The target was a bacterial DUF5615 domain-containing protein.

Target sequence: MKFKIDENLPIELVNILQKAGYDAVSVLEESLRGCSDDMIVSVCKDEDRVLITLDTDFADICNYPPQKLPGIMVLRLRRYDKNHILKVVQRLILLLSVRPLKSRLWIVEETRVRIRE

Starting nanobody, numbered sequentially along the chain: QVQLQESGGGLVQAGGSLRLSCAASGTTDRILAMGWYRQAPGKEREFVAAISRSGKTNYADSVKGRFTISRDNAKNTVYLQMNSLKPEDTAVYYCAVLVLISEGDIVLLYWGQGTQVTVSS

Predicted starting complex, target first:
């Protein structure tokens, strides 16, 4: 399973996923905000990568149907400081190990994950 | 609610072996997966190994080929066989479980209290 880490997430997420045996890369810093959502989705499709993002606009299945994408993980947390984000993603490795994200929307909170298709 | 009890930690020489156990009790009928994490002093807790209810396994790169995870579904117990141990494996090892709560997924992660593994040279 391959990942694309959105530009506003800690780069350390790449290391966490790589140490767990996943192919992960970060988004290039030159994505434009107005165009960046559509551009990021296009790049993820071309590279067959699941997008990990903080942007809850990607949780709208009417605009981003997960069945047409490699997959999307949206972090919907109470806090967005680096250490908190990293701890949440470490916990997710166990779930990633036993359930594929392919063509699914994961909405991740501190203590639960909701999976949509 | 799920309670987790780890055992099997201890002191061992480099190149030696240990077997960790974690028994889950309480409302265990919805356990989706069990696994192990570890935390060395001054470092973040990191993934080690996982096993699904169907027996699918995954390992962190640093332990692949040396550690084997297994489970006894009837006892809701997961085991970690650790061979060819290195000083770098020294850590507190934590059992973790995922619980499926409802259809369309709600997953809780429960932690054990940890068991110390120390590998001396």
């Amino acid at each position: 399973m391959k990942f694309k880490i959105d530009e506003n997430l800690p780069i350390e997420l790449v290391n966490i996923l790589q140490k767990a045996g996943y192919d992960a890369v970060s988004v290039l810093e030159e994505s434009l905000r107005g165009c960046s959502d559509d551009m990021i989705v296009s790049v993820c499709k071309d590279e067959d990568r699941v997008l990990i993002t903080l942007d809850t606009d990607f949780a709208d299945i009417c605009n981003y149907p997960p069945q047409k994408l490699p997959g999307i993980m949206v972090l919907r947390l109470r806090r967005y400081d680096k250490n908190h984000i990293l701890k949440v993603v470490q916990r997710l490795i166990l779930l990633l190990s036993v359930r594929p994200l392919k063509s699914r929307l994961w909405i991740v909170e501190e203590t639960r994950v909701r999976i949509r298709e | 609610q799920v309670q987790l009890q780890e055992s099997g930690g201890g002191l061992v020489q480099a190149g030696g072996s240990l077997r960790l156990s974690c028994a889950a009790s309480g409302t265990t009928d919805r356990i989706l997966a069990m696994g192990w994490y570890r935390q060395a002093p001054g470092k973040e807790r990191e993934f080690v190994a996982a096993i699904s209810r169907s027996g699918k396994t995954n390992y962190a790169d640093s332990v692949k080929g040396r550690f084997t995870i297994s489970r006894d579904n009837a006892k809701n117990t997961v085991y970690l066989q650790m061979n060819s141990l290195k000083p770098e494996d020294t850590a507190v090892y934590y059992c973790a479980v995922l619980v499926l709560i409802s259809e369309g997924d709600i997953v809780l992660l429960y932690w054990g209290q940890g068991t110390q593994v120390t590998v001396s040279s």

All structures and binding outcomes here were computed from models of the complex, not measured.

## Step 1: G35L

Once the binder took on G35L, its predicted engagement with the target was severely impaired. G35, in CDR1, had only grazed target L94, and with leucine there the model found no reliable binding pose. The site probably had too little room for a branched side chain.

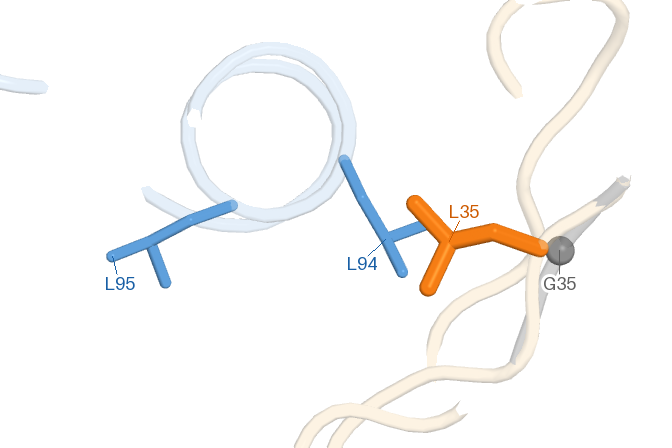
G35L laid onto the parent's pose near target L94 and L95, with the old side chain gray, the new one orange and target residues blue. Here and below, any dashes link polar atoms that lie close in one sampled model; some don't hold up in repeat predictions, and the text doesn't count them.

## Step 2: G35K

With G35K, the binder ranked far below the parent in predicted binding. Again, no convincing pose emerged. Since both a hydrophobic and a flexible, charged side chain failed beside target L94, size was the likely shared problem.

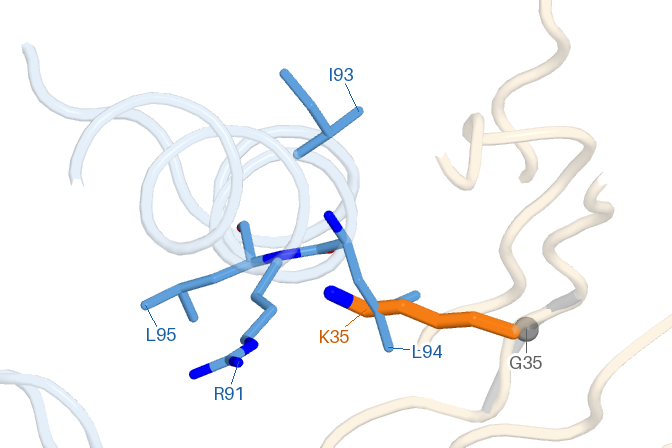
G35K laid onto the parent's pose, with target R91, I93, L94 and L95.

## Step 3: G104A/I106T

G104A/I106T, applied to CDR3, yielded a much looser binder in the prediction. G104 had made a backbone hydrogen bond to target R116, whereas alanine only brushed target I115. Threonine still lay against target R112 but offered less hydrophobic surface than isoleucine. Either change could have caused the drop.

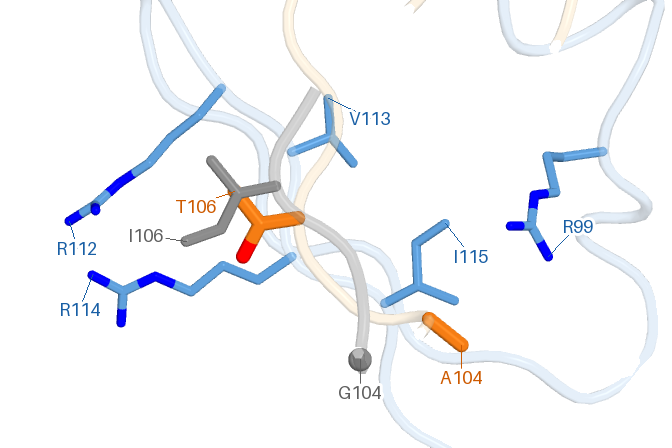
G104A and I106T beside target R99 and R112 through I115.

## Step 4: I106D

Variant I106D behaved as a badly compromised binder in the model. Aspartate kept the contact with target R112, packed against R114 and formed salt bridges with R114 and R116, while binder V107 gained contact with target V113. These gains did not explain the result. Possibly, exposed salt bridges were a poor trade for a hydrophobic side chain.

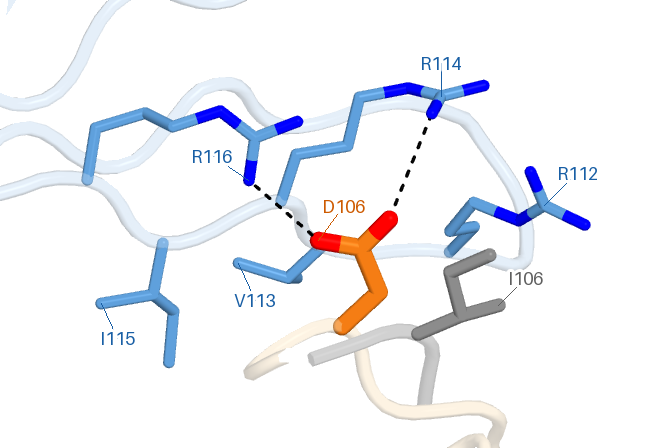
I106D with target residues R112 through R116.

## Step 5: A33G

With A33G, the binder was expected to bind more tightly. Removing the methyl group reduced this CDR1 residue's packing on target V98 to a light touch, while binder N58 gained a hydrogen bond to the backbone of target A20. The extra room may have let the binder settle more favorably. A33G was carried forward into the new parent.

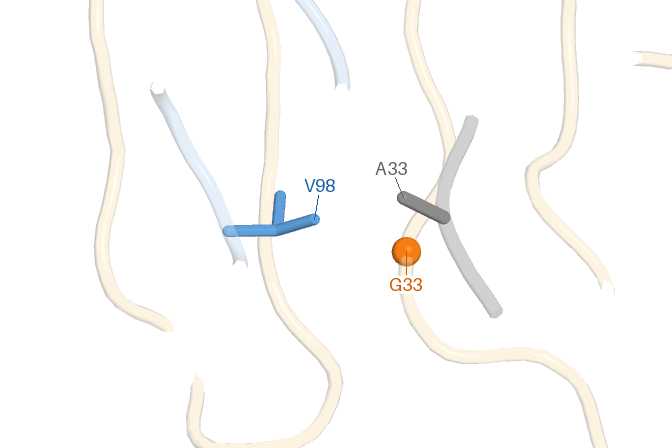
A33G next to target V98.

## Step 6: D105I

When the binder took on D105I, its predicted engagement was preserved. Both versions of this CDR3 residue made a backbone-to-backbone hydrogen bond with target I115. Such a bond needs no particular side chain, which may be why the swap was tolerated. The parent kept D105.

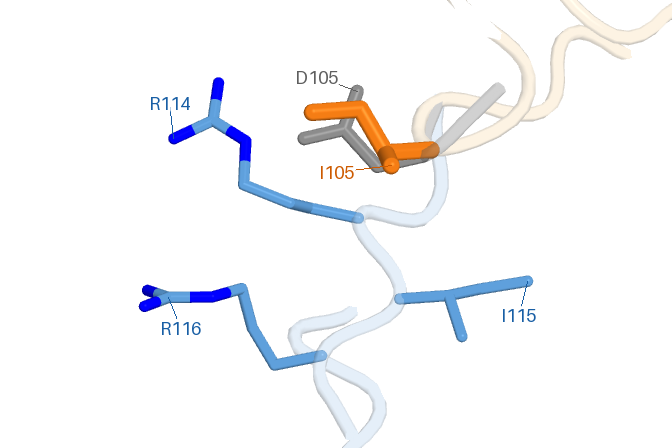
D105I alongside target R114, I115 and R116.

## Step 7: G33R

With G33R, the binder fell far below the parent in predicted binding. Glycine had just reached target V98, and arginine left the model without a dependable pose. The order of glycine, then alanine, then arginine suggested a tight space where smaller was better.

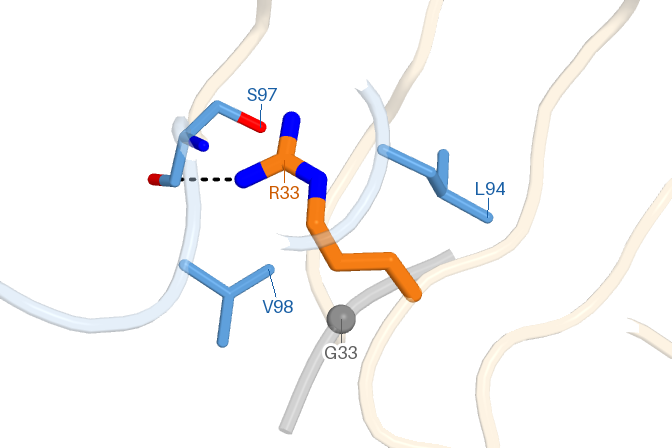
G33R near target L94, S97 and V98.

## Step 8: N58L/D105N

Applying N58L/D105N gave a much looser predicted binder. In CDR2, N58 had hydrogen-bonded to target S97 and the backbone of target A20. Leucine packed against target Y22 and S97 but could make neither bond. N105 retained the backbone bond to target I115, so the visible loss was at position 58, though this step could not separate the two mutations.

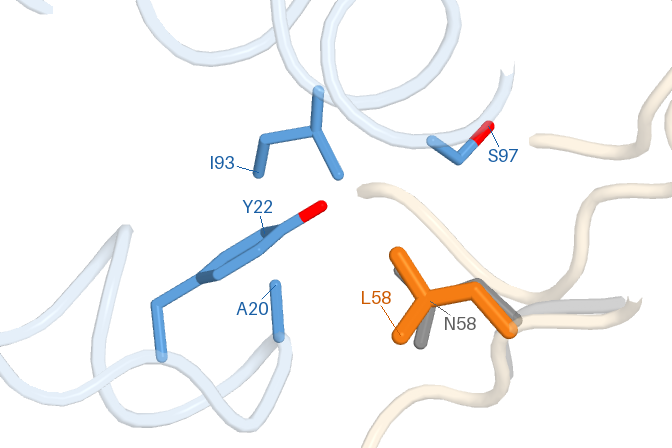
N58L with target A20, Y22, I93 and S97.

## Step 9: V97W/L109G

Variant V97W/L109G behaved in the model much like the parent. In CDR3, V97 had skimmed target L94, while W97 made a hydrogen bond involving the backbone with target R91. G109 gave up leucine's packing on R91. Elsewhere, binder F47 gained contact with target A20, I106 with target I115 and L108 with target R91, while binder D61 stopped packing on target K19. Gains and losses may have canceled, and neither mutation was kept.

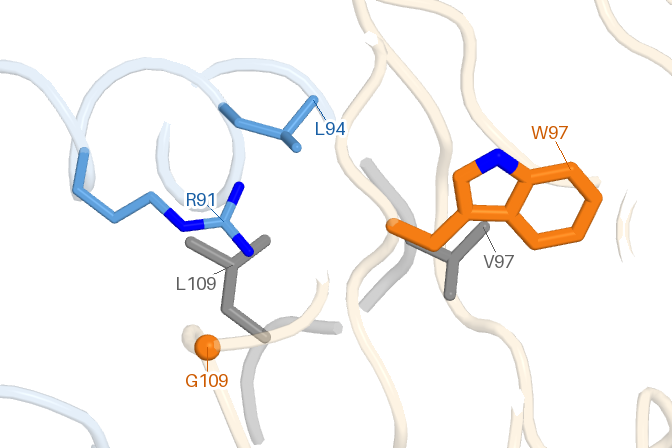
V97W and L109G near target R91 and L94.

## Step 10: S52Y

With S52Y, the binder was expected to bind far less tightly. S52, in CDR2, had rested on target V98. Tyrosine added packing on target L94 and S97 and a hydrogen bond to the L94 backbone. However, binder N58 lost its bond to target A20 and its packing on S97, and framework E44 lost its salt bridge with target K87. The ring apparently made its own contacts by displacing the binder.

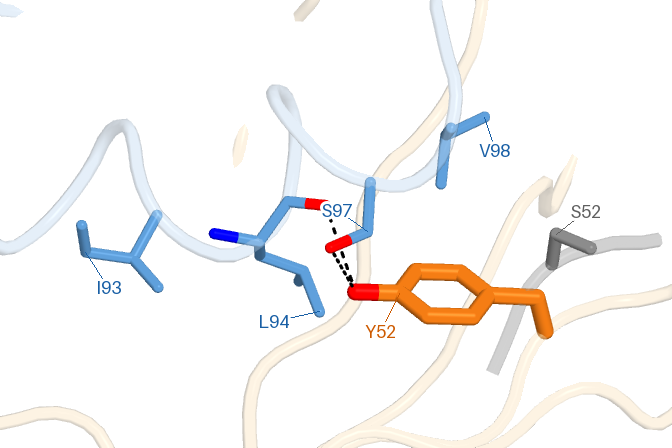
S52Y against target I93, L94, S97 and V98.

## Step 11: N58L

When the binder took on N58L alone, its predicted engagement was impaired. As in step 8, leucine packed on target Y22 and S97 but lost the hydrogen bonds to A20 and S97, which that packing evidently did not replace. The drop was smaller this time, suggesting that D105N had added to the earlier loss in a way the contacts did not explain.

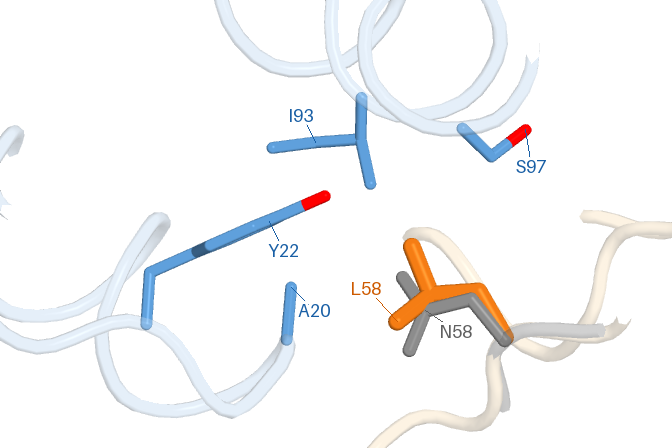
N58L among target A20, Y22, I93 and S97.

## Step 12: S52W

With S52W, the binder placed far below the parent in predicted binding. Serine had fitted against target V98, but tryptophan gave no trustworthy pose. Together with tyrosine, this pointed to a site too cramped for large rings.

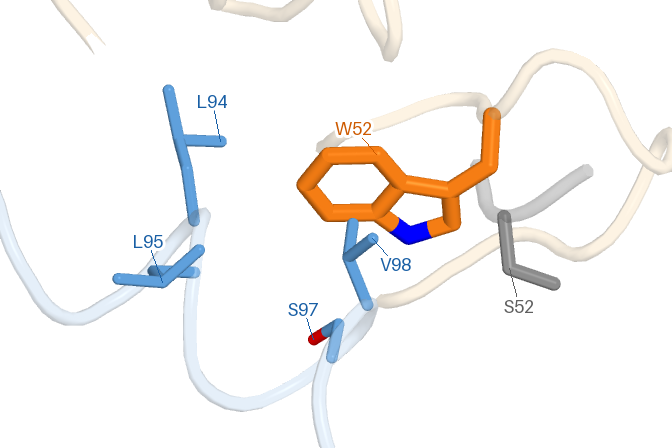
S52W near target L94, L95, S97 and V98.

## Step 13: I101F/L109N

I101F/L109N, applied to CDR3, yielded a tighter predicted binder. I101 had made no consistent target contact, and phenylalanine only brushed target R112. N109 replaced leucine's packing on target R91 with a hydrogen bond to that residue's backbone, and neighboring L108 gained packing on target L95. The new bond may have helped seat the loop, but neither mutation was tested alone. Both joined A33G in the new parent.

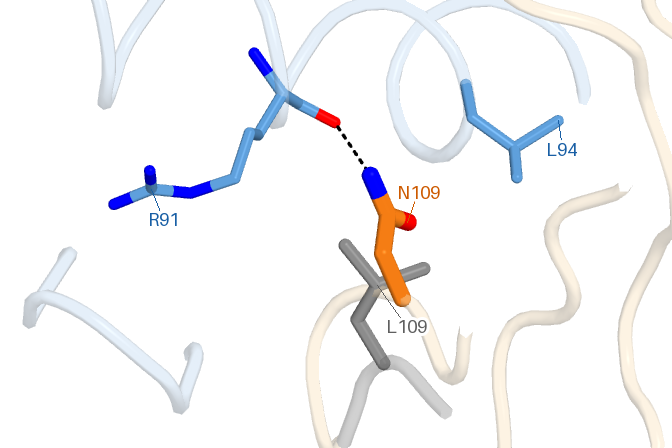
L109N beside target R91 and L94.

## Step 14: S52T/I106R

Variant S52T/I106R was modeled as a severely compromised binder. Threonine packed on target V98 as serine had. In this parent, I106 packed on target L95 and I115 and made a backbone bond with V113. Arginine lost these contacts and brought its positive charge close to target R112.

Binder V107 took over the L95 and V113 contacts, hinting that the loop had slipped, and the hydrogen bonds from binder G104 to target I115 and binder F47 to target Q90 disappeared. Lost hydrophobic packing and charge repulsion were plausible causes, although S52T could have contributed.

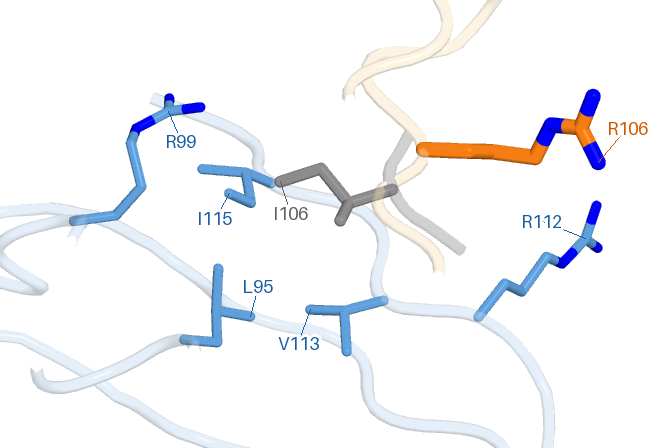
I106R with target L95, R99, R112, V113 and I115.

## Step 15: G104L

With G104L, the binder was expected to bind about as tightly as the parent. Leucine kept the backbone bond with target I115 and also packed against it. Binder L32 gained contact with target V98 and R99, and binder D105 with target R112, without a clear benefit. The parent kept G104. Tolerance of leucine here cast suspicion on I106T in step 3, though that step had a different parent.

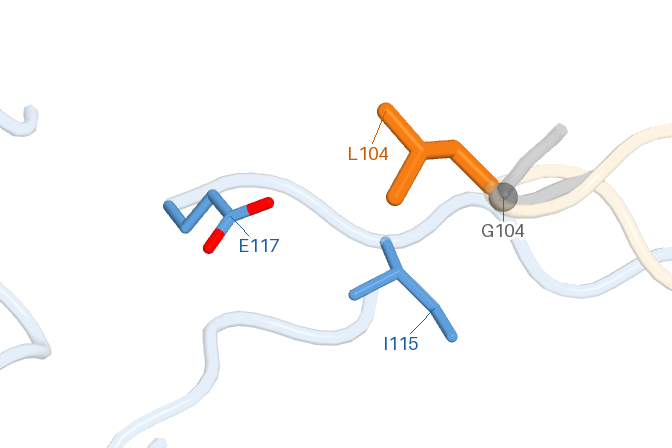
G104L next to target I115 and E117.

## Step 16: S52D/N58F

Once the binder carried S52D/N58F, its predicted engagement was impaired. Aspartate stayed against target V98, placing a charge beside a hydrophobic residue. Phenylalanine packed on target S97 but lost the hydrogen bonds to S97 and A20. Binder F47 gained contact with target L94, while binder D61 lost its packing on target K19. The result resembled N58L, but either mutation could have been responsible.

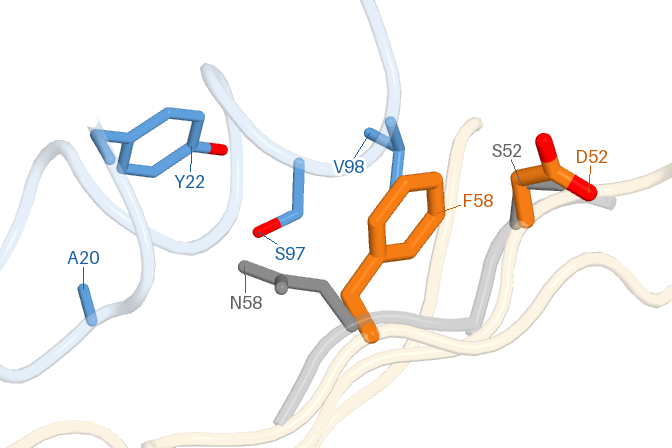
S52D and N58F with target A20, Y22, S97 and V98.

## Step 17: N58R/Y59R

With N58R/Y59R, the binder ranked alongside the parent in predicted binding. R58 kept the bond to the backbone of target A20, traded the S97 hydrogen bond for one to target Y22, and packed on both. Binder position 59 only grazed A20 before and after. Arginine seemed able to fill asparagine's role as a hydrogen-bond donor, but the pair was not adopted.

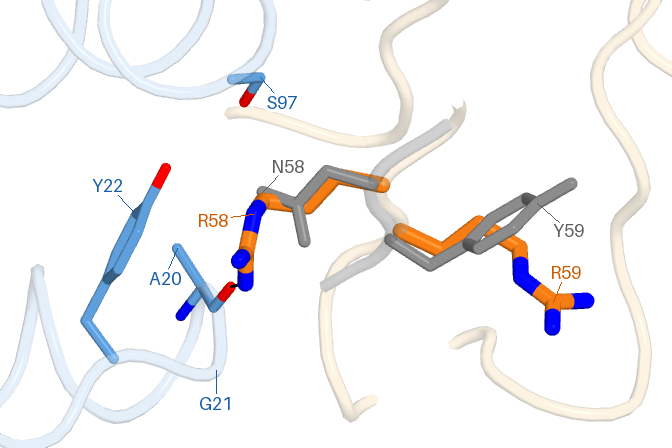
N58R and Y59R near target A20, G21, Y22 and S97.

## Step 18: N58H

N58H, applied to the parent, yielded an equivalent predicted binder and was not kept. Histidine retained the bond to the backbone of target A20 and packed on target Y22 and S97. The S97 hydrogen bond and binder D61's packing on target K19 were lost at no evident cost. Across the position 58 variants, those that kept the A20 bond held level and those that lost it fell, suggesting it was the more important bond.

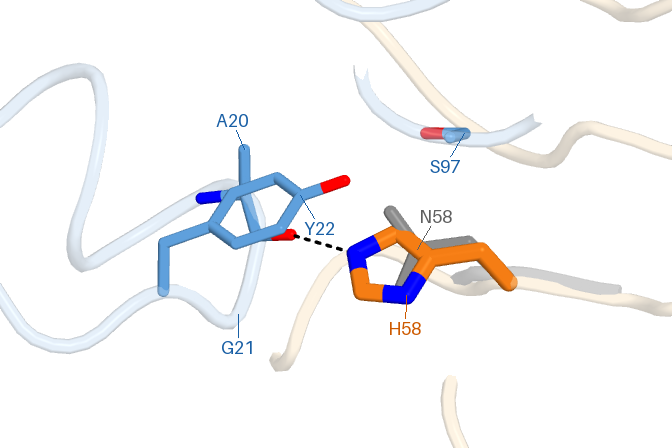
N58H with target A20, G21, Y22 and S97.

## Step 19: S52Y/V107F

Variant S52Y/V107F behaved as a heavily compromised binder in the model. In CDR3, V107 had lightly touched target T111, whereas phenylalanine packed on target R112, and binder I106 gained contact with target R99. Tyrosine again lay against target L94, S97 and V98, and binder N58 again lost its A20 bond and S97 packing. This echoed step 10, so S52Y was probably enough to explain the drop.

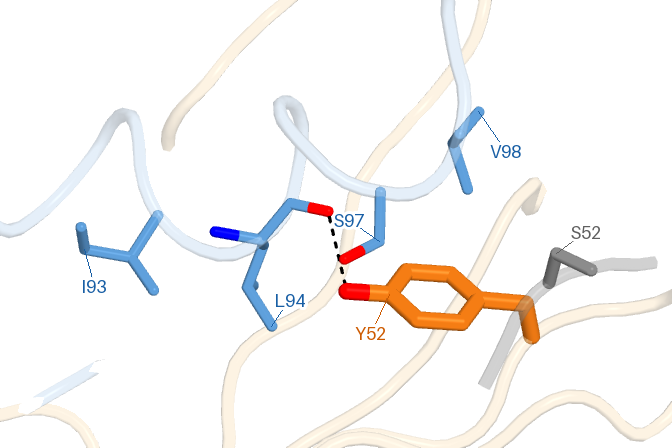
S52Y beside target I93, L94, S97 and V98.

## The final design and what the target favored

The best design was A33G/I101F/L109N. It was predicted to bind far better than the starting nanobody, with a confidently modeled interface.

Final sequence: QVQLQESGGGLVQAGGSLRLSCAASGTTDRILGMGWYRQAPGKEREFVAAISRSGKTNYADSVKGRFTISRDNAKNTVYLQMNSLKPEDTAVYYCAVLVLFSEGDIVLNYWGQGTQVTVSS

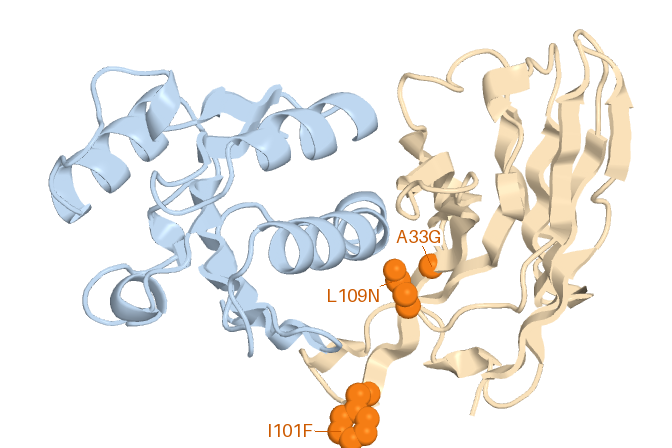
The final complex, with the target pale blue, the binder pale orange and the side chains that differ from the start as orange spheres.

The predictions favored a binder lying close along the target helix around Q90 to V98. Framework Y37 packed and hydrogen-bonded at target Q90, R91 and L94, F47 covered I93, and W111 rested on R91, while CDR3 L98 met L94 and L95. Binder E44 paired with target K87, and D61 bonded to the K19 backbone. None of these binder positions was mutated, so their importance was inferred from contacts alone.

CDR3 also ran along the target strand, with backbone bonds from binder G104, I106 and L108 to target I115, V113 and T111. The models favored hydrophobic isoleucine at 106, and L108 supplied further packing on target L92 and L95. Positions 104 and 105 each tolerated an aliphatic replacement. N109, bonding to the backbone of target R91, was favored in combination with F101.

Elsewhere, the predictions favored glycine at binder positions 33 and 35, a small serine at 52, and a side chain at 58 able to donate a hydrogen bond to the backbone of target A20, such as asparagine, histidine or arginine. They disfavored bulk at 33, 35 and 52, a purely hydrophobic residue at 58, and polar or charged residues at 106, even when the replacement made new contacts of its own.